Varying an antibody Fv against a PCI domain-containing protein

The target is a PCI domain-containing protein from Pentapetalae: MDMHIELYYCRFEAFKILAKNYLNLDSHLLLGEIETLLEETNMTPADVAENLMVKDGVDGSLKGLIRALEQMKLNQHSDEQEKEINK

The starting Fv, with its heavy (HC) and light (LC) chains each numbered sequentially: VH: QVQLLESGGKLVKPGGSLRLSCAASGFTFSNYGMIWIRQAPGKGLEWISYISAGGGLTIYADSLMGRFTISRDNAKNSLYLQMNSLRTEDTAVYYCARDFLFRRGSVFYFDGLDHWGQGTLVTVSS VL: DIVMTQSPLSLPVTPGEPASISCRSSQSLVSSNGNTRLEWYLQKPGQSPQLLIYLVSNRFSGVPDRFSGSGSGTDFTLKISRVEAEDAGVYYCMQDLFAPDTFGGGTKVEIK

Modelled complex:
Amino acid sequence: MDMHIELYYCRFEAFKILAKNYLNLDSHLLLGEIETLLEETNMTPADVAENLMVKDGVDGSLKGLIRALEQMKLNQHSDEQEKEINK
Amino acid sequence: QVQLLESGGKLVKPGGSLRLSCAASGFTFSNYGMIWIRQAPGKGLEWISYISAGGGLTIYADSLMGRFTISRDNAKNSLYLQMNSLRTEDTAVYYCARDFLFRRGSVFYFDGLDHWGQGTLVTVSS
Amino acid sequence: DIVMTQSPLSLPVTPGEPASISCRSSQSLVSSNGNTRLEWYLQKPGQSPQLLIYLVSNRFSGVPDRFSGSGSGTDFTLKISRVEAEDAGVYYCMQDLFAPDTFGGGTKVEIK
Repeated sequence: MDMHIELYYCRFEAFKILAKNYLNLDSHLLLGEIETLLEETNMTPADVAENLMVKDGVDGSLKGLIRALEQMKLNQHSDEQEKEINK
Repeated sequence: QVQLLESGGKLVKPGGSLRLSCAASGFTFSNYGMIWIRQAPGKGLEWISYISAGGGLTIYADSLMGRFTISRDNAKNSLYLQMNSLRTEDTAVYYCARDFLFRRGSVFYFDGLDHWGQGTLVTVSS
Repeated sequence: DIVMTQSPLSLPVTPGEPASISCRSSQSLVSSNGNTRLEWYLQKPGQSPQLLIYLVSNRFSGVPDRFSGSGSGTDFTLKISRVEAEDAGVYYCMQDLFAPDTFGGGTKVEIK
């Protein structure tokens, strides 16, 4: 069997597993946007899971991931870092 | 220098509509999520709505009951709030604020409202 | 919605003396990743709010070190070690763990 799966980057099928495991979620109106963003960004399954844990609640977790994915997409087109944490 | 300037606040009658604008300058507007916050006269701050940098995600406070719509035009560096079915309790100063994200690799573990506009006053009265 | 309760509502302070402001949330603000998502904002008279503290205890850029935040779970404190005249204003705590983001009712610091 010839596999062309990006072993480092989360795609929608891997995300659905994470959403079931972390959120007990099978369907949601935001999943279509997440699928699109995952195709356009390079985020590992571990980092996807971490971004799902930044906020709380199903809606909050999914929205937090969307914010992260949108920002990753923008950073791939920009070298500018807008803020550093003071430390 | 980051600047945010709200406009469009005025006196309107209950049931009316109003569109607020927020003009952004001094930063790459399309890289930032944006938020509307309001403050009724003599009262505290109330978070209203968020829009993501690309415009793909919007979030609203439940208290708005679908009466407000946040939008943005990244080509014009502008944020908008369309307010419909206005009520007297919507009387407030409306601020736009920039949502900035700090990251560690691909994890965005902090966000905050690092720059606010000066506000625009909306008065809803008969 | 998460209720954020601040005390006192008004805090008159003599310049050079410490000030302490309390904030309590109706639920724990600890996320699944272990961060506590609590912020402090200051609104000086006639101005828009400005960010002071994020993630409970981290000072935002340009914030003087006389400001410090502490707390855990549901109980949080903002301290000003030596209040200056420019510190007058209304202080708000804010949580952004649960949508919608919610602010406390504010604590007005007045310089005597």

All structures and outcomes here are computed predictions, and none has been confirmed by experiment.

The first variant, HC F102M, is predicted to be beneficial and becomes the incumbent, the design on which further substitutions are made. In CDR-H3, the phenylalanine lies against target K83 and I85, whereas methionine finds no lasting partner. HC F100 also leaves target K83. These losses do not explain the gain, though they suggest that gripping this part of the target is dispensable.

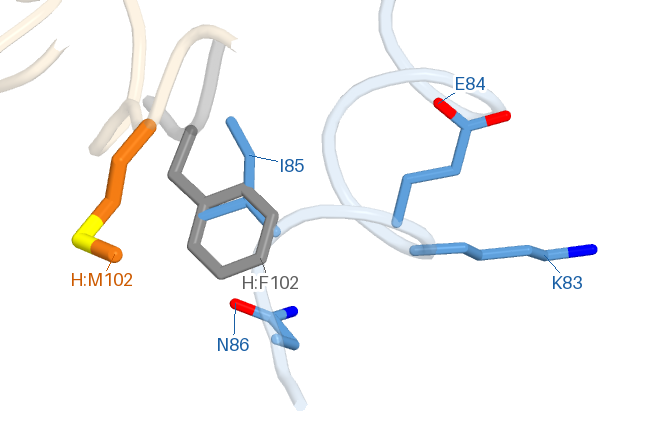
HC F102M near target K83 and I85, with the old side chain in gray, the new one in orange and target residues in blue. Here and below, any dashes link polar atoms that lie close in one sampled model; some don't hold up in repeat predictions, and the text doesn't count them.

With HC A53H/Y109W, predicted affinity is much lower than the incumbent's. The CDR-H2 histidine reaches target E70 and L74, but neighboring HC G54 and G56 lose their backbone hydrogen bonds to E70. The CDR-H3 tryptophan, like the tyrosine before it, only grazes the target. Disturbed bonding around E70 is a plausible cause, although neither substitution is tested alone.

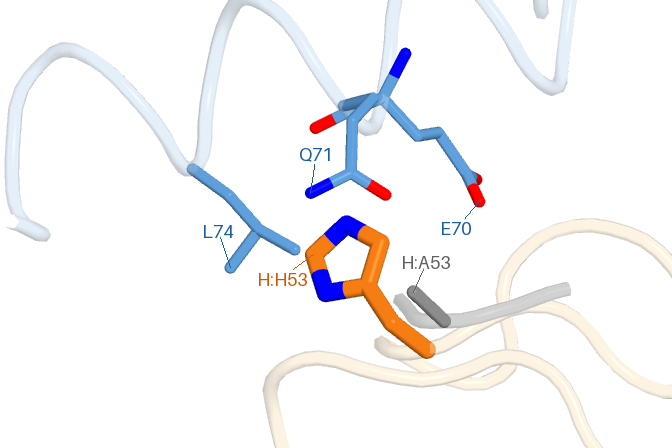
HC A53H beside target E70, Q71 and L74.

LC L97S is predicted to be strongly deleterious. This CDR-L3 position keeps its backbone hydrogen bond to target D56, but serine gives up leucine's packing against K55 and D56. Target K55 also loses its salt bridges to HC D111 and LC D96, pairing with LC D101 instead. The leucine may help hold the flexible lysine where its original partners can reach it.

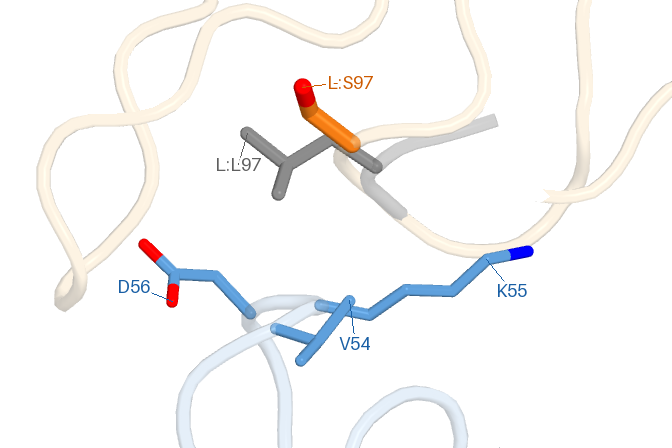
LC L97S with target V54, K55 and D56.

HC L57S/LC N33E lowers predicted affinity sharply, and the variant cannot be placed reliably on the target. In the incumbent, the CDR-H2 leucine rests against target L30, K63 and I66, while the CDR-L1 asparagine pairs backbone to backbone with target M53. Removing a hydrophobic side chain or adding a charge could each be costly, but there are no trustworthy new contacts to judge by.

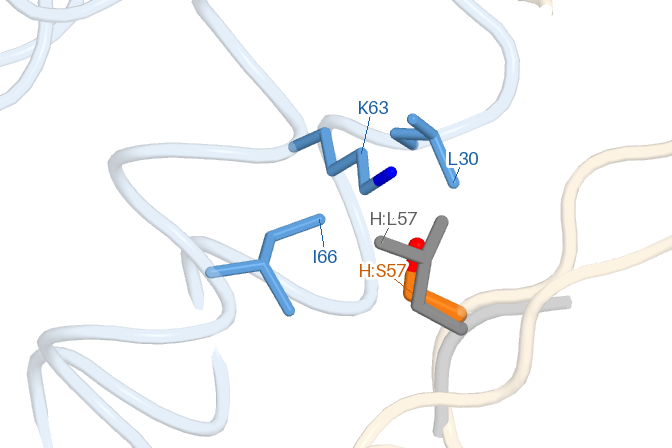
HC L57S laid onto the incumbent's pose, near target L30, K63 and I66.

HC S30T/R103G is predicted to be neutral, so the incumbent stays. Serine and threonine alike only brush target L74 from CDR-H1. In CDR-H3, glycine removes the arginine's salt bridge to target E82 and its contact with I85. As with HC F102M, the target's C-terminal stretch seems to contribute little.

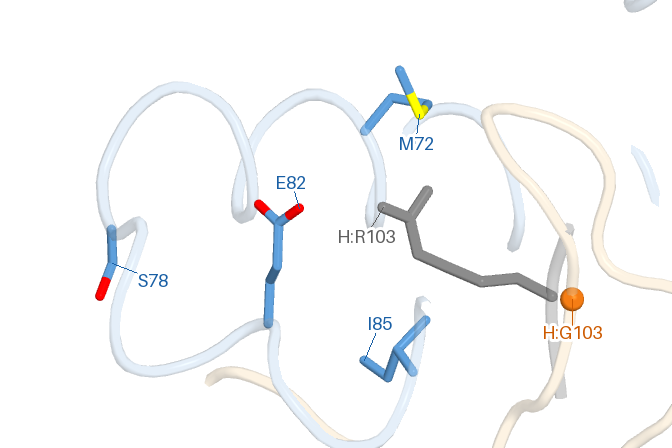
HC R103G with target M72, S78, E82 and I85.

For HC V107M, predicted affinity is lower. The CDR-H3 valine fits against target D47 and E50, and methionine keeps only E50. Next door, HC F108 gains target V54 but loses its contact with Q71 and its backbone hydrogen bond to N51. A compact, branched side chain may seat this part of the loop better than a long, flexible one.

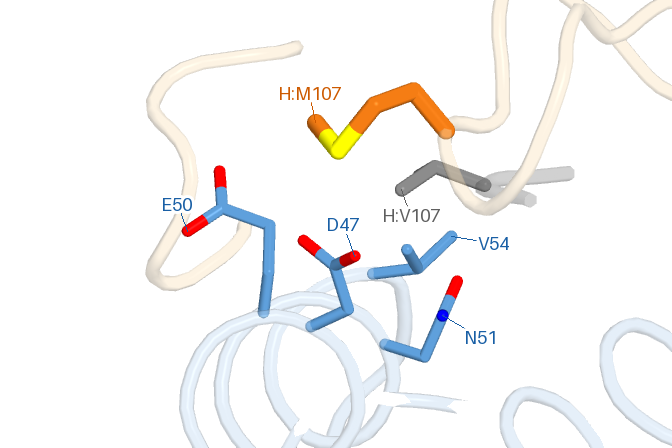
HC V107M among target D47, E50, N51 and V54.

HC G56R/V107F is predicted to be highly deleterious. The CDR-H2 arginine reaches target L37 and forms a salt bridge with E33, but it gives up glycine's backbone bond to E70 and sits near the positive charge of K73. The phenylalanine touches target E50 and V54 and, like methionine at that position, loses D47. Either substitution could account for the drop.

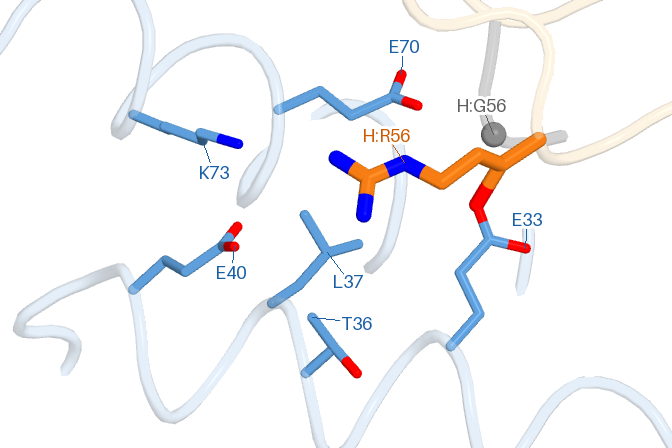
HC G56R near target E33, L37, E70 and K73.

HC L101M/LC D101G gives far lower predicted affinity. The CDR-H3 methionine adds target R67 to leucine's contact with Q71, and the CDR-L3 glycine removes only a glancing approach to target K63. Yet the Fv shifts on the target, breaking hydrogen bonds from HC N31 to Q71 and from HC S52 and G54 to E70. That movement may matter more than the local changes, though which substitution drives it is unclear.

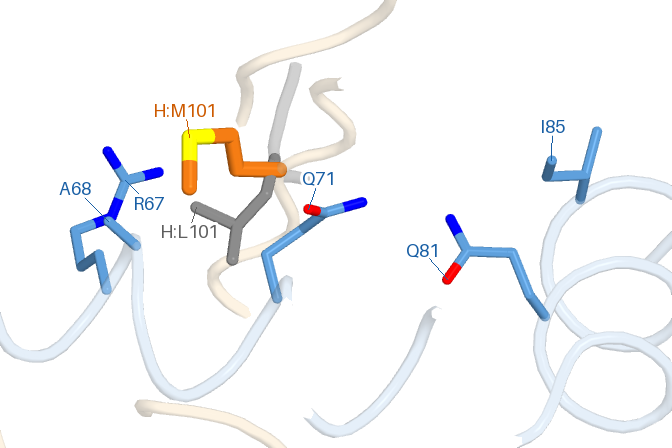
HC L101M beside target R67, A68 and Q71.

HC F108N is predicted to be deleterious. The backbone hydrogen bond from this CDR-H3 position to target N51 survives, but the ring's contacts with target A68, Q71 and M72 disappear. A small polar amide probably cannot cover this helical surface as an aromatic ring does.

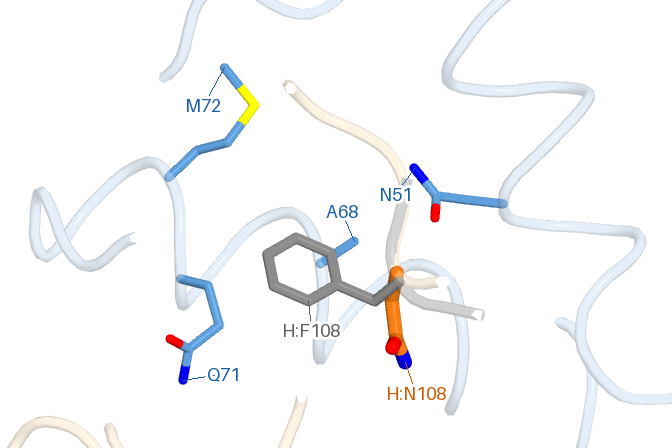
HC F108N with target N51, A68, Q71 and M72.

HC G54I raises predicted affinity and joins the incumbent. Isoleucine preserves the CDR-H2 backbone bond to target E70 and adds a side chain that nestles against E70, K73 and L74. The likely benefit is nonpolar contact with the leucine and the carbon stems of the charged residues, obtained without sacrificing existing hydrogen bonds.

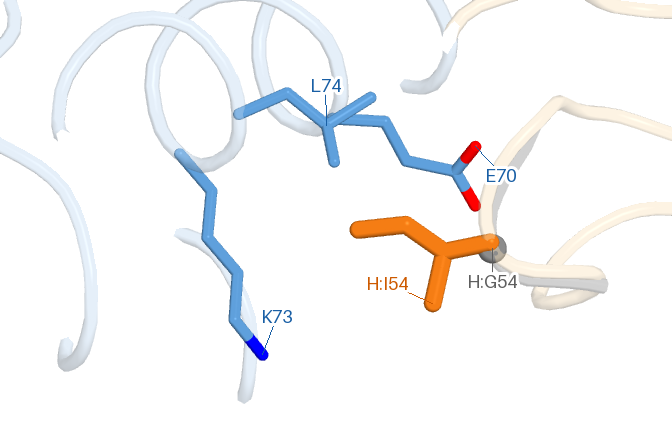
HC G54I beside target E70, K73 and L74.

With HC D99L/Y109L, both in CDR-H3, predicted affinity falls steeply. HC L99 still touches target R67 but cannot replace aspartate's salt bridge, while HC L109 picks up target I85. Elsewhere, HC I54 loses target L74 and HC F108 moves from target Q71 toward V54 and K55. Depriving R67 of a countercharge is a reasonable suspect, but the pair does not isolate it.

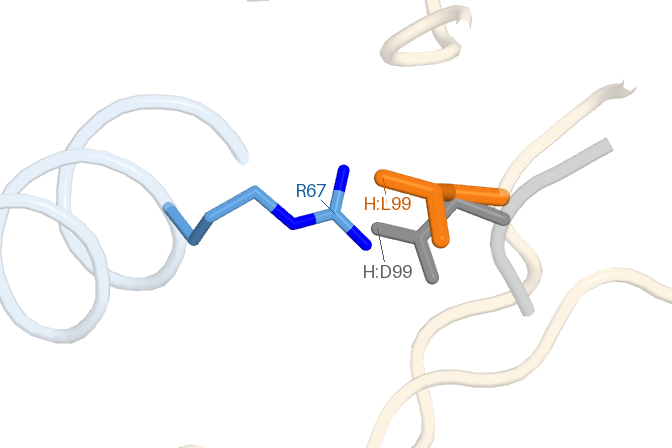
HC D99L next to target R67.

HC S52N/S106Y is predicted to be severely deleterious, and no dependable binding arrangement emerges. In the incumbent, HC S52 in CDR-H2 hydrogen-bonds to target E70. HC S106 in CDR-H3 sits among target M43, D47 and M72, with its backbone bonded to N51. Both replacements are larger, but without a reliable structure the fault cannot be assigned.

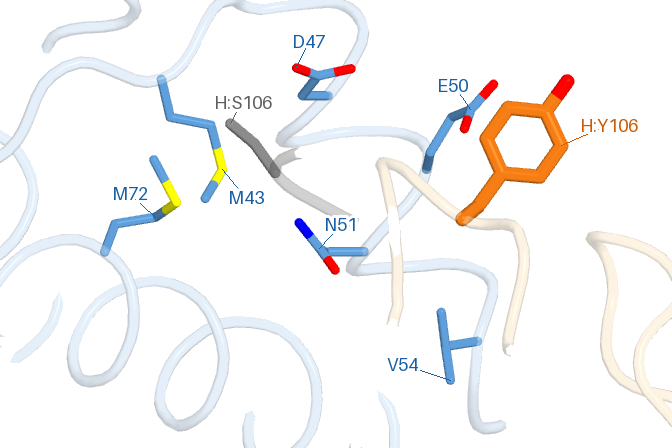
HC S106Y laid onto the incumbent's pose, near target M43, D47, N51 and M72.

Predicted affinity is lower for HC I54V/G55R. In CDR-H2, the shorter valine keeps target E70 and L74 but no longer reaches K73. Arginine, replacing a glycine with hardly any contact, gains target L37, a salt bridge to E33 and a backbone bond to E70. Meanwhile, HC G56 loses its own bond to E70 and HC L101 leaves target Q71. The new contacts apparently fail to repay these losses.

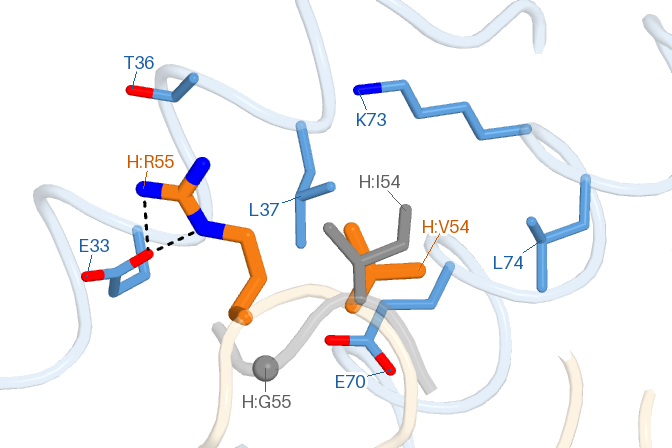
HC I54V/G55R with target E33, L37, E70, K73 and L74.

HC L57Y/LC S32R is predicted to be deleterious. Tyrosine meets the same target residues as leucine, L30, K63 and I66, and the CDR-L1 arginine keeps target M53 while adding a hydrogen bond to the backbone of Y22. These local contacts do not explain the decline. It may reflect strain in CDR-H2, where HC I54 loses target L74 and HC G56 loses its bond to target E70.

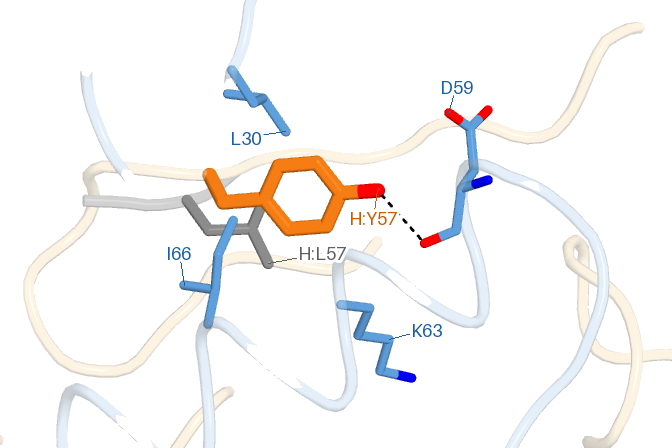
HC L57Y among target L30, D59, K63 and I66.

HC S106W/LC R37Y is predicted to be beneficial, and both substitutions are carried forward. Tryptophan keeps target D47, M72 and the backbone bond to N51, and exchanges M43 for N75. Bulk at this position is therefore unlikely to be the whole problem with HC S52N/S106Y. In CDR-L1, tyrosine stays against target V54 and K55, hydrogen-bonds to the V54 backbone and removes a positive charge close to K55 and R67. LC S31 also gains bonds to the backbone of target M53 and V54. Better packing and relief of repulsion may both contribute.

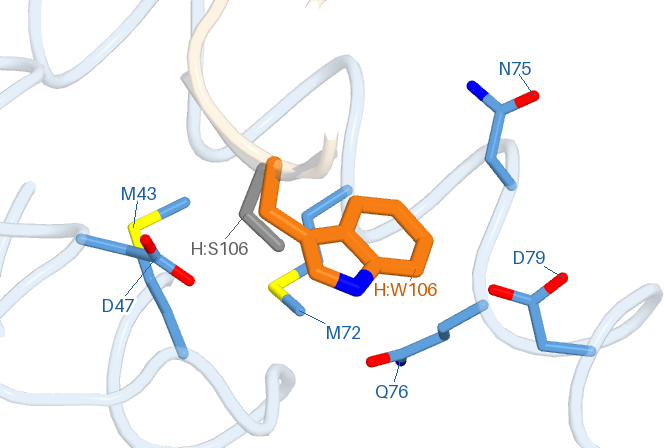
HC S106W with target M43, D47, M72 and N75.

LC F98Y/P100T has higher predicted affinity and becomes the incumbent. In CDR-L3, tyrosine lies against target D56 just as phenylalanine does, and neither proline nor threonine makes a persistent contact. The change appears between them, where LC A99 now touches target D59 and forms a backbone hydrogen bond to K63. Replacing the rigid proline may let the loop settle closer, though the tyrosine could also play a part.

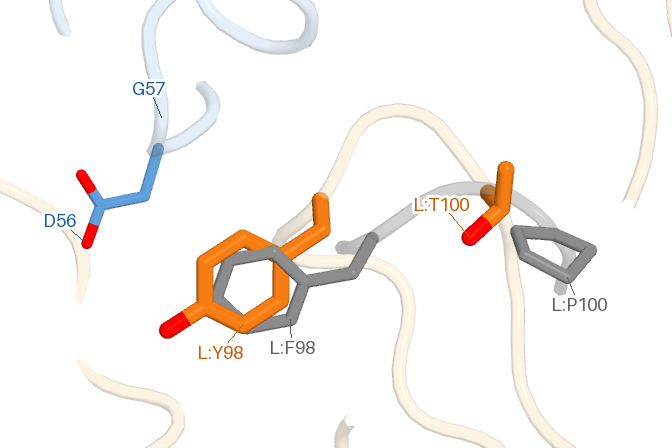
LC F98Y/P100T near target D56 and G57.

The best design overall carries HC G54I/F102M/S106W and LC R37Y/F98Y/P100T. Its interface is confidently modelled, and its predicted affinity is much higher than that of the starting Fv.

Its sequence is: VH: QVQLLESGGKLVKPGGSLRLSCAASGFTFSNYGMIWIRQAPGKGLEWISYISAIGGLTIYADSLMGRFTISRDNAKNSLYLQMNSLRTEDTAVYYCARDFLMRRGWVFYFDGLDHWGQGTLVTVSS VL: DIVMTQSPLSLPVTPGEPASISCRSSQSLVSSNGNTYLEWYLQKPGQSPQLLIYLVSNRFSGVPDRFSGSGSGTDFTLKISRVEAEDAGVYYCMQDLYATDTFGGGTKVEIK

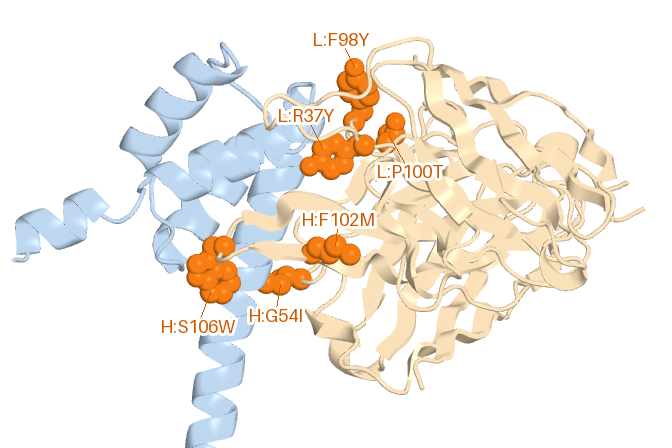
The whole final complex, with the target in pale blue, the Fv in pale orange and side chains that differ from the start as orange spheres.

The predictions favor a binder that holds both the target helix from K63 to N75 and the stretch from D47 to D56. On the helix, HC S52 and the CDR-H2 backbone supply hydrogen bonds to target E70, with aliphatic side chains at HC 54 and 57 covering the surface on either side. CDR-H3 spans the two regions and does best with a compact valine at HC 107 and an aromatic ring at HC 108. Target K55 and R67 suit acidic partners such as HC D111 and LC D96, with leucine at LC 97 alongside K55. Tryptophan at HC 106 with an uncharged tyrosine at LC 37 is favored as a pair, as is tyrosine at LC 98 with threonine at LC 100.

The predictions disfavor small polar replacements for HC F108 or LC L97, and a longer side chain at HC 107. Paired substitutions also suggest caution about replacing HC L57 or D99, or disturbing the hydrogen bonds around target E70. Neither variant that reaches target E33 with an arginine improves predicted affinity, and contacts with the target from E82 to I85 appear to be expendable.